Nanobody design against the DUF6504 family protein from Alicyclobacillus

Target sequence: MSRILHRSIEILEFASDGFTPRVFQDRGVIRVITDLIDRWAESGDWLNGERDRWVFRILTEDMSVFDIERVEEPVLGAETRSTAVDPVRYGVRWYLYRVWD

Starting nanobody, numbered sequentially along the chain: QVQLVETGGGLVQAGGSLRLSCATSGFTYTNYIEGWYRQAPGKERELVASILNSGREYYADSVKGRFTISRDNAKNTISLEMNSLKPDDTAVYYCNIRLLGRDITTNWGQGTQVTVSS

All structures and binding effects described here are computed predictions, and none has been measured.

Variant 1. Introducing L100R is predicted to lower binding sharply. In the baseline, the best design so far, Leu100 of the nanobody's CDR3 packs on the target's Ile37, whereas the variant has no reliable pose. A charged side chain is probably a poor partner for this hydrophobic spot. The starting design remains the baseline.

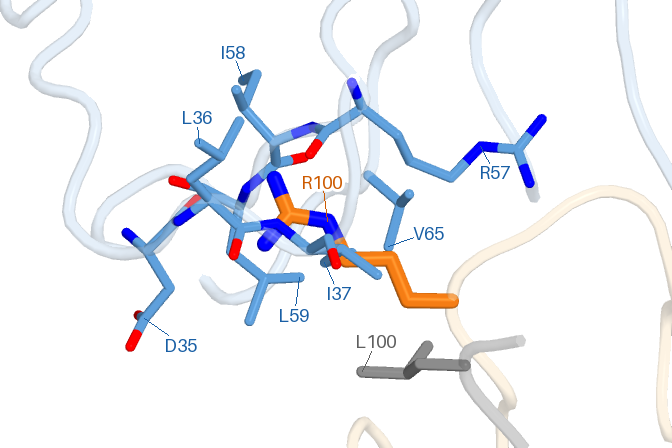
L100R laid onto the baseline pose near target Ile37, Arg57, Leu59 and Val65, with the old side chain gray, the new one orange and target residues blue. Here and below, any dashes link polar atoms that lie close in one sampled model; the description keeps to bonds found in a majority of the models.

Variant 2. The predicted effect of Y58D is strongly unfavorable. Tyr58 in CDR2 lies against the target's Glu61, Asp62 and Met63; with aspartate, the complex cannot be placed with confidence. Losing the broad ring and bringing a negative charge to an acidic loop may both hurt. Tyr58 stays.

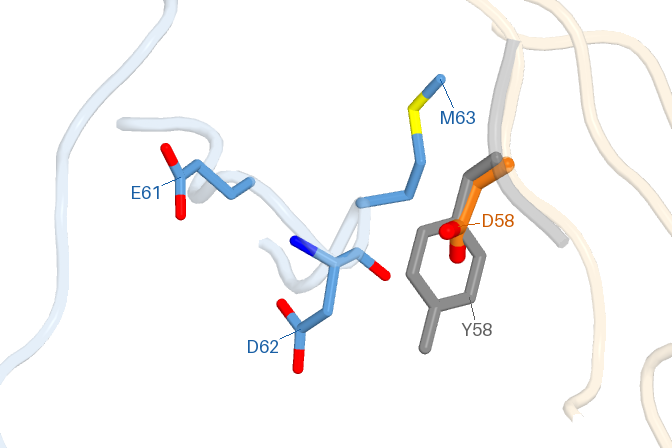
Y58D beside target Glu61, Asp62 and Met63.

Variant 3. The Y58N variant is expected to bind more weakly than the baseline, and its pose is also uncertain. Asparagine is about the size of aspartate but neutral, and it costs less. This suggests that the charge adds to the penalty, while loss of the ring is harmful in itself. The mutation is dropped.

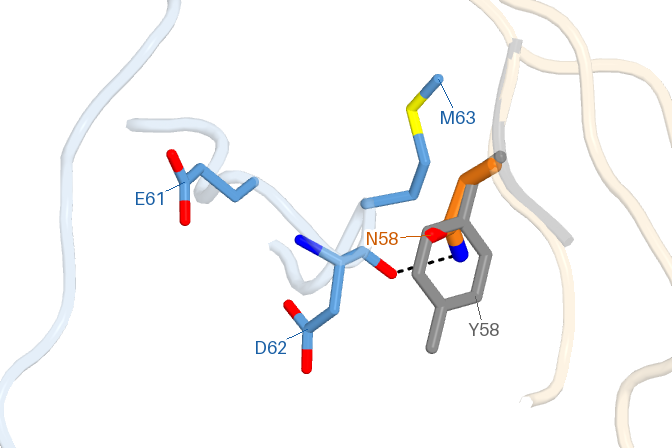
Y58N with target Glu61, Asp62 and Met63.

Variant 4. With S50N, G101P and I104R together, predicted binding deteriorates greatly. In the baseline, Ser50 of CDR2 grazes the target's Met63. In CDR3, the Gly101 backbone hydrogen-bonds to target Arg57, and Ile104 packs on target Arg57, Val65 and Trp100. No dependable pose emerges for the variant. Proline could distort the loop and the new arginine could repel Arg57, but the effects cannot be separated. None is kept.

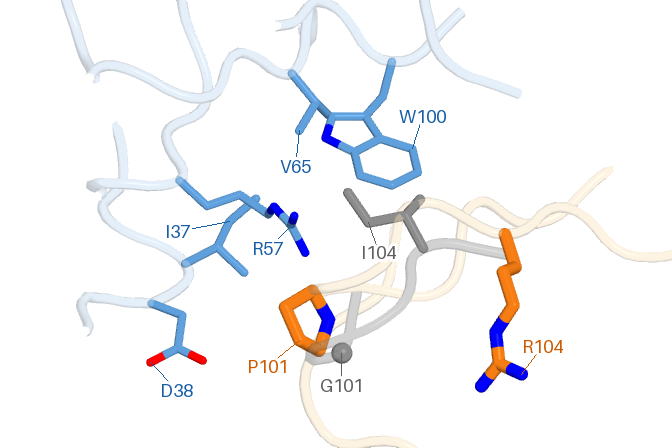
I104R and G101P overlaid on the baseline pose near target Arg57, Val65 and Trp100.

Variant 5. Introducing I33V, R56N and G101Q lowers predicted binding. Ile33 in CDR1 normally packs on the target's Leu59 and Met63. Arg56 in CDR2 hydrogen-bonds to target Thr34, forms a salt bridge with Asp35 and rests against Thr34 and Met63. The variant, whose placement is unclear, shortens both side chains and gives up the flexibility of Gly101. Any of these might be responsible, and all are discarded.

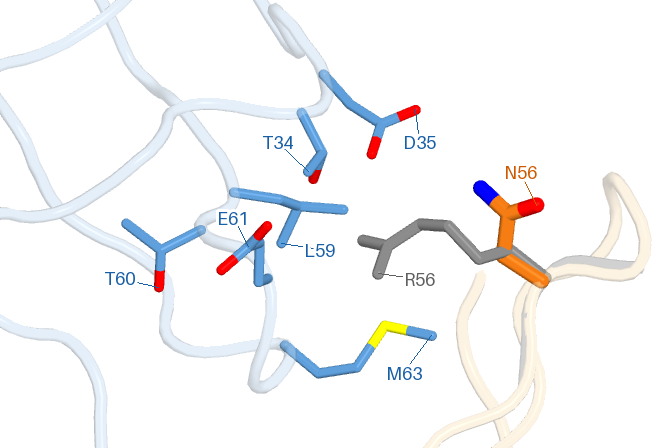
R56N superimposed on the baseline pose near target Thr34, Asp35 and Met63.

Variant 6. The combination S50N, I51N and R56M has a very unfavorable computed effect. Ser50 and Ile51 of CDR2 only brush the target's Met63, and the variant yields no trustworthy pose. Methionine keeps much of arginine's length but cannot form the salt bridge to target Asp35, while asparagine at 51 might disturb the nanobody's own packing. The cause is unresolved, and the baseline stands.

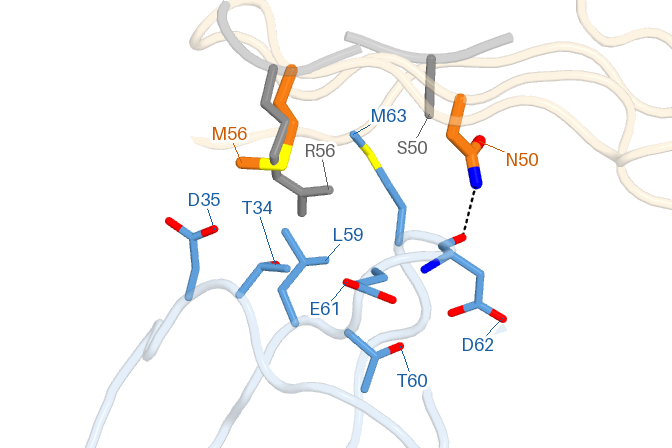
R56M and S50N near target Thr34, Asp35 and Met63.

Variant 7. The variant carrying L52Y, Y58R and R102N is predicted to bind far more weakly. It replaces Leu52 of CDR2, which packs on the target's Leu59, along with the Tyr58 ring and Arg102 of CDR3, whose backbone hydrogen-bonds to target Arg57. Its orientation on the target is uncertain. A positive charge at 58 might seem to suit the acidic loop, but in this company it brings no evident benefit. The set is dropped.

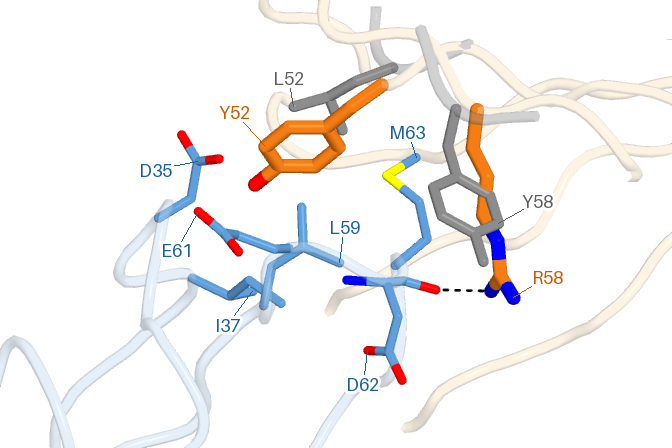
Y58R and L52Y with target Leu59, Glu61, Asp62 and Met63.

Variant 8. With R56S, modelled binding deteriorates relative to the baseline. Serine loses the hydrogen bond to the target's Thr34 and the salt bridge to Asp35, retaining only slight contact with Met63. Because this mutation stands alone, it shows that the Arg56 side chain matters, probably through both reach and charge. Arginine is retained.

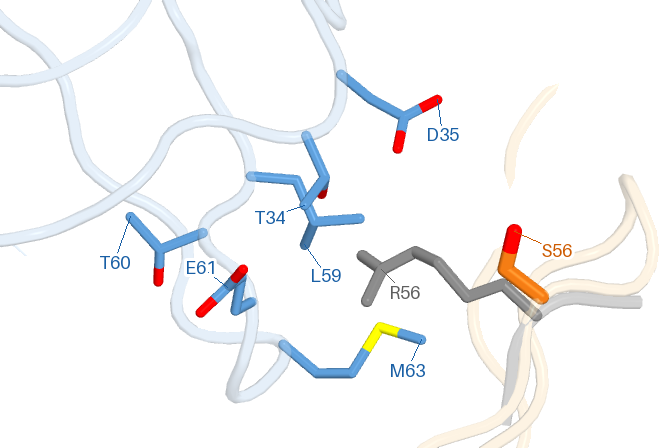
R56S facing target Thr34, Asp35 and Met63.

Variant 9. Introducing R56P, G101Q and R102K is expected to lower binding steeply. The baseline uses the Arg56 side chain to engage the target's Thr34 and Asp35, and the backbone at 101 and 102 to engage target Arg57. The variant alters both regions and has no well-defined pose. Losing Arg56 probably contributes, given the serine result, though the CDR3 mutations may add to the cost. None is carried forward.

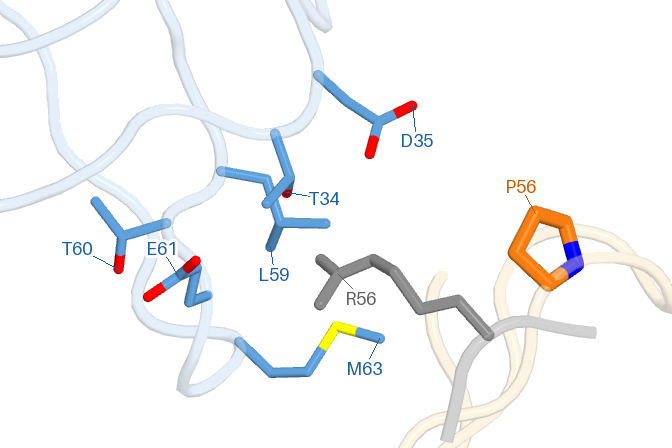
R56P near target Thr34, Asp35 and Met63.

Variant 10. The predicted effect of R56Y is unfavorable. Tyrosine still packs on the target's Met63 and finds a hydrogen bond to the Glu61 backbone, but the links to Thr34 and Asp35 disappear. Bulk and a different hydrogen bond apparently do not replace what arginine provides. Arg56 stays.

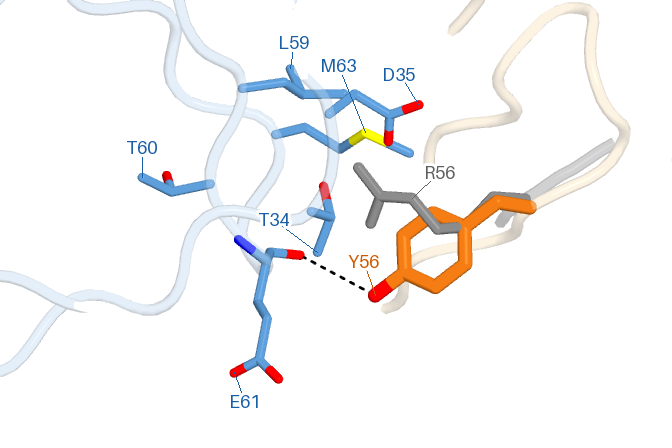
R56Y among target Thr34, Asp35, Glu61 and Met63.

Variant 11. The L100M variant is computed to bind more weakly than the baseline. The packing of Leu100 on the target's Ile37 gives way to an uncertain pose. Methionine costs less than arginine did, consistent with a hydrophobic site, but the branched, less flexible leucine seems to fit better. Leucine is kept.

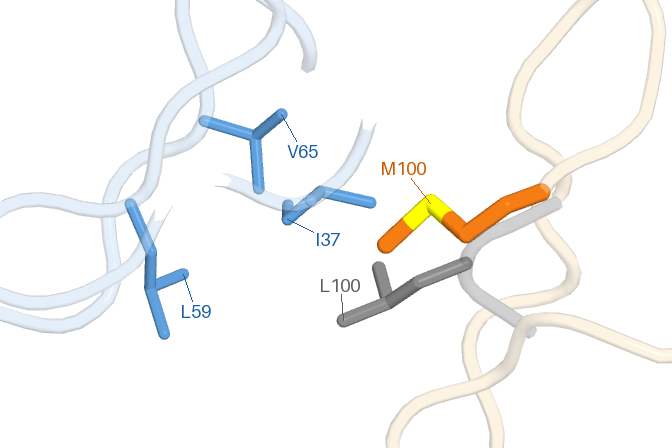
L100M near target Ile37, Leu59 and Val65.

Variant 12. With E57I, predicted binding improves. Both glutamate and isoleucine at this CDR2 position make only marginal contact with the target's Met63, and the nanobody's Arg98 in CDR3 loses its hydrogen bond to the Met63 backbone, so the contacts do not explain the gain. Removing a negative charge near an acidic part of the target may help. This variant becomes the baseline.

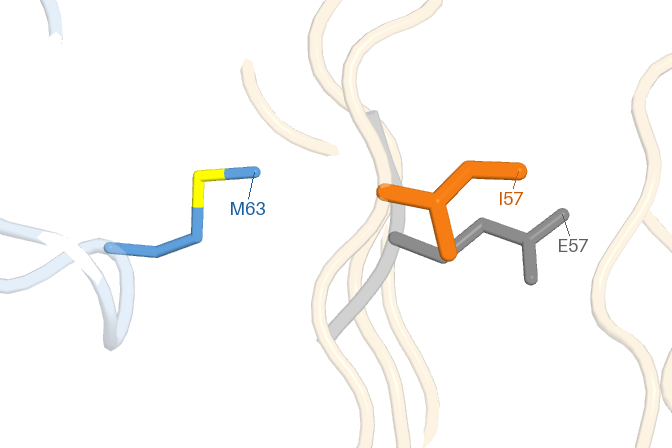
E57I next to target Met63.

Variant 13. Introducing S54T raises predicted binding. Ser54 in CDR2 has no consistent contact with the target, and threonine only just reaches its Asp35. More changes elsewhere: the nanobody's Asn31 in CDR1 now packs on target Ile37, Leu52 packs on target Asp35, and Arg56 hydrogen-bonds to the target's Thr60 backbone. The branched side chain may settle CDR2 into a closer fit. Thr54 joins Ile57 in the baseline.

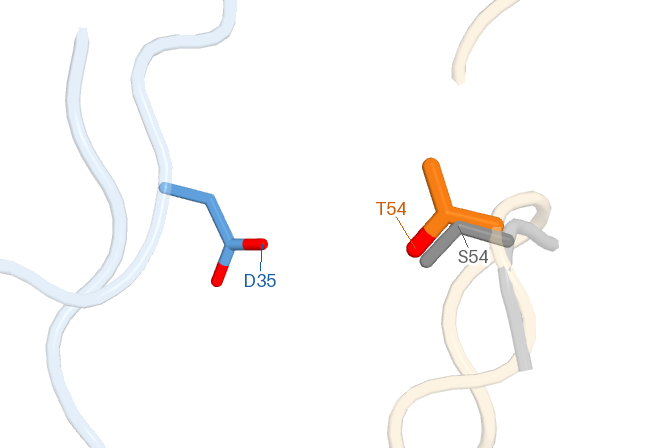
S54T beside target Asp35.

Variant 14. The computed effect of I104V is about neutral. Valine keeps the packing on the target's Arg57 and Trp100 but no longer reaches Val65, and the nanobody's Arg102 loses contact with target Trp40. The site apparently tolerates a slightly smaller hydrophobic residue. With no clear gain, the baseline keeps Ile104.

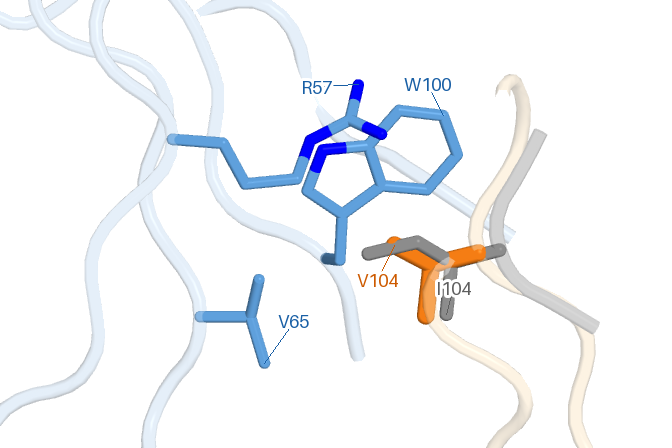
I104V with target Arg57, Val65 and Trp100.

Variant 15. The Y58T variant is predicted to bind much more weakly than the baseline. Threonine hydrogen-bonds to the target's Glu61 backbone and still packs on Met63, but loses the ring's packing on Glu61 and Asp62. The nanobody's Asn31 and Arg102 also lose their packing on target Ile37 and Trp40, respectively. As with aspartate and asparagine, a small polar residue seems unable to substitute for the aromatic surface. Tyr58 stays.

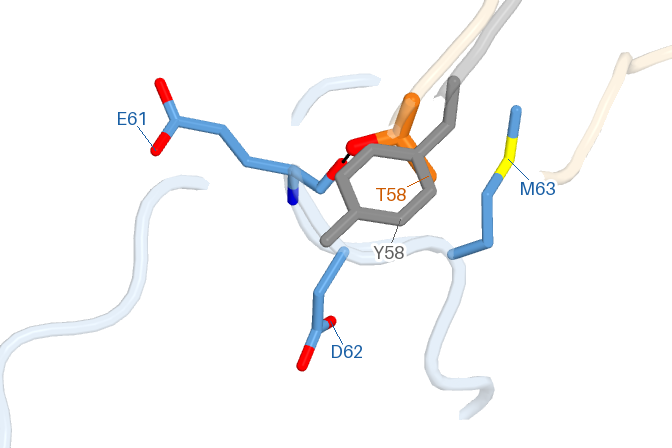
Y58T against target Glu61, Asp62 and Met63.

Variant 16. With N53S, D103P and I104V together, modelled binding improves. Position 53 in CDR2 makes no lasting target contact before or after. In CDR3, Asp103 only skims the target's Trp100, whereas proline packs on it. Val104 keeps target Arg57 and Trp100 without reaching Val65, and the backbone of the nanobody's Arg102 loses its hydrogen bond to Arg57. Proline against an aromatic ring is a plausible source of the gain, since I104V alone changes little, but neither D103P nor N53S is isolated. All three are kept.

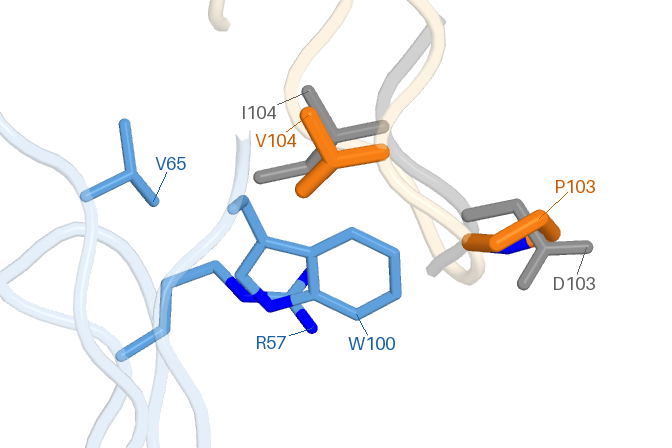
I104V and D103P near target Arg57, Val65 and Trp100.

This last variant is the best design overall. It carries N53S, S54T, E57I, D103P and I104V, has a confidently modelled interface, and is predicted to bind far better than the starting nanobody.

Final sequence: QVQLVETGGGLVQAGGSLRLSCATSGFTYTNYIEGWYRQAPGKERELVASILSTGRIYYADSVKGRFTISRDNAKNTISLEMNSLKPDDTAVYYCNIRLLGRPVTTNWGQGTQVTVSS

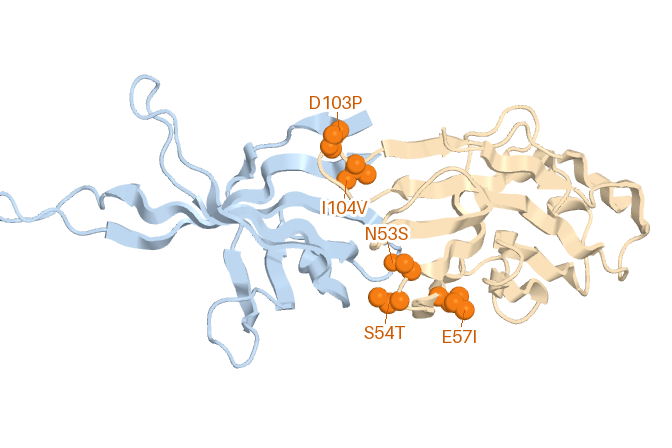
The final complex, with the target pale blue, the nanobody pale orange and side chains that differ from the start as orange spheres.

The predictions favor a binder that covers the hydrophobic residues on the target's strands and meets the neighboring acidic residues with suitable side chains. Single mutations give the clearest support to three nanobody positions. Position 56 favors arginine, which in the final model pairs with target Asp35 and hydrogen-bonds to Thr34 and the backbones of Thr60 and Glu61. Position 58 favors tyrosine, spread across target Glu61, Asp62 and Met63. Position 100 favors leucine, against target Ile37 and Val65.

Other contacts are less directly tested. The nanobody's Ile33 and Leu52 cover target Leu59 and Met63, and Asn31 rests on Ile37. In CDR3, Arg98 again bonds to the target's Met63 backbone, Gly101 bonds to Arg57, and Arg102 forms a salt bridge with Asp38 while packing on Trp40. Compact nonpolar residues at 103 and 104 suit the target's Trp100, with isoleucine or valine acceptable at 104.

The predictions argue against small polar or acidic residues at nanobody position 58, against giving up arginine at 56, and against arginine or even methionine at 100. They favor preserving these anchors and refining the positions around them, as with threonine at 54 and isoleucine in place of glutamate at 57.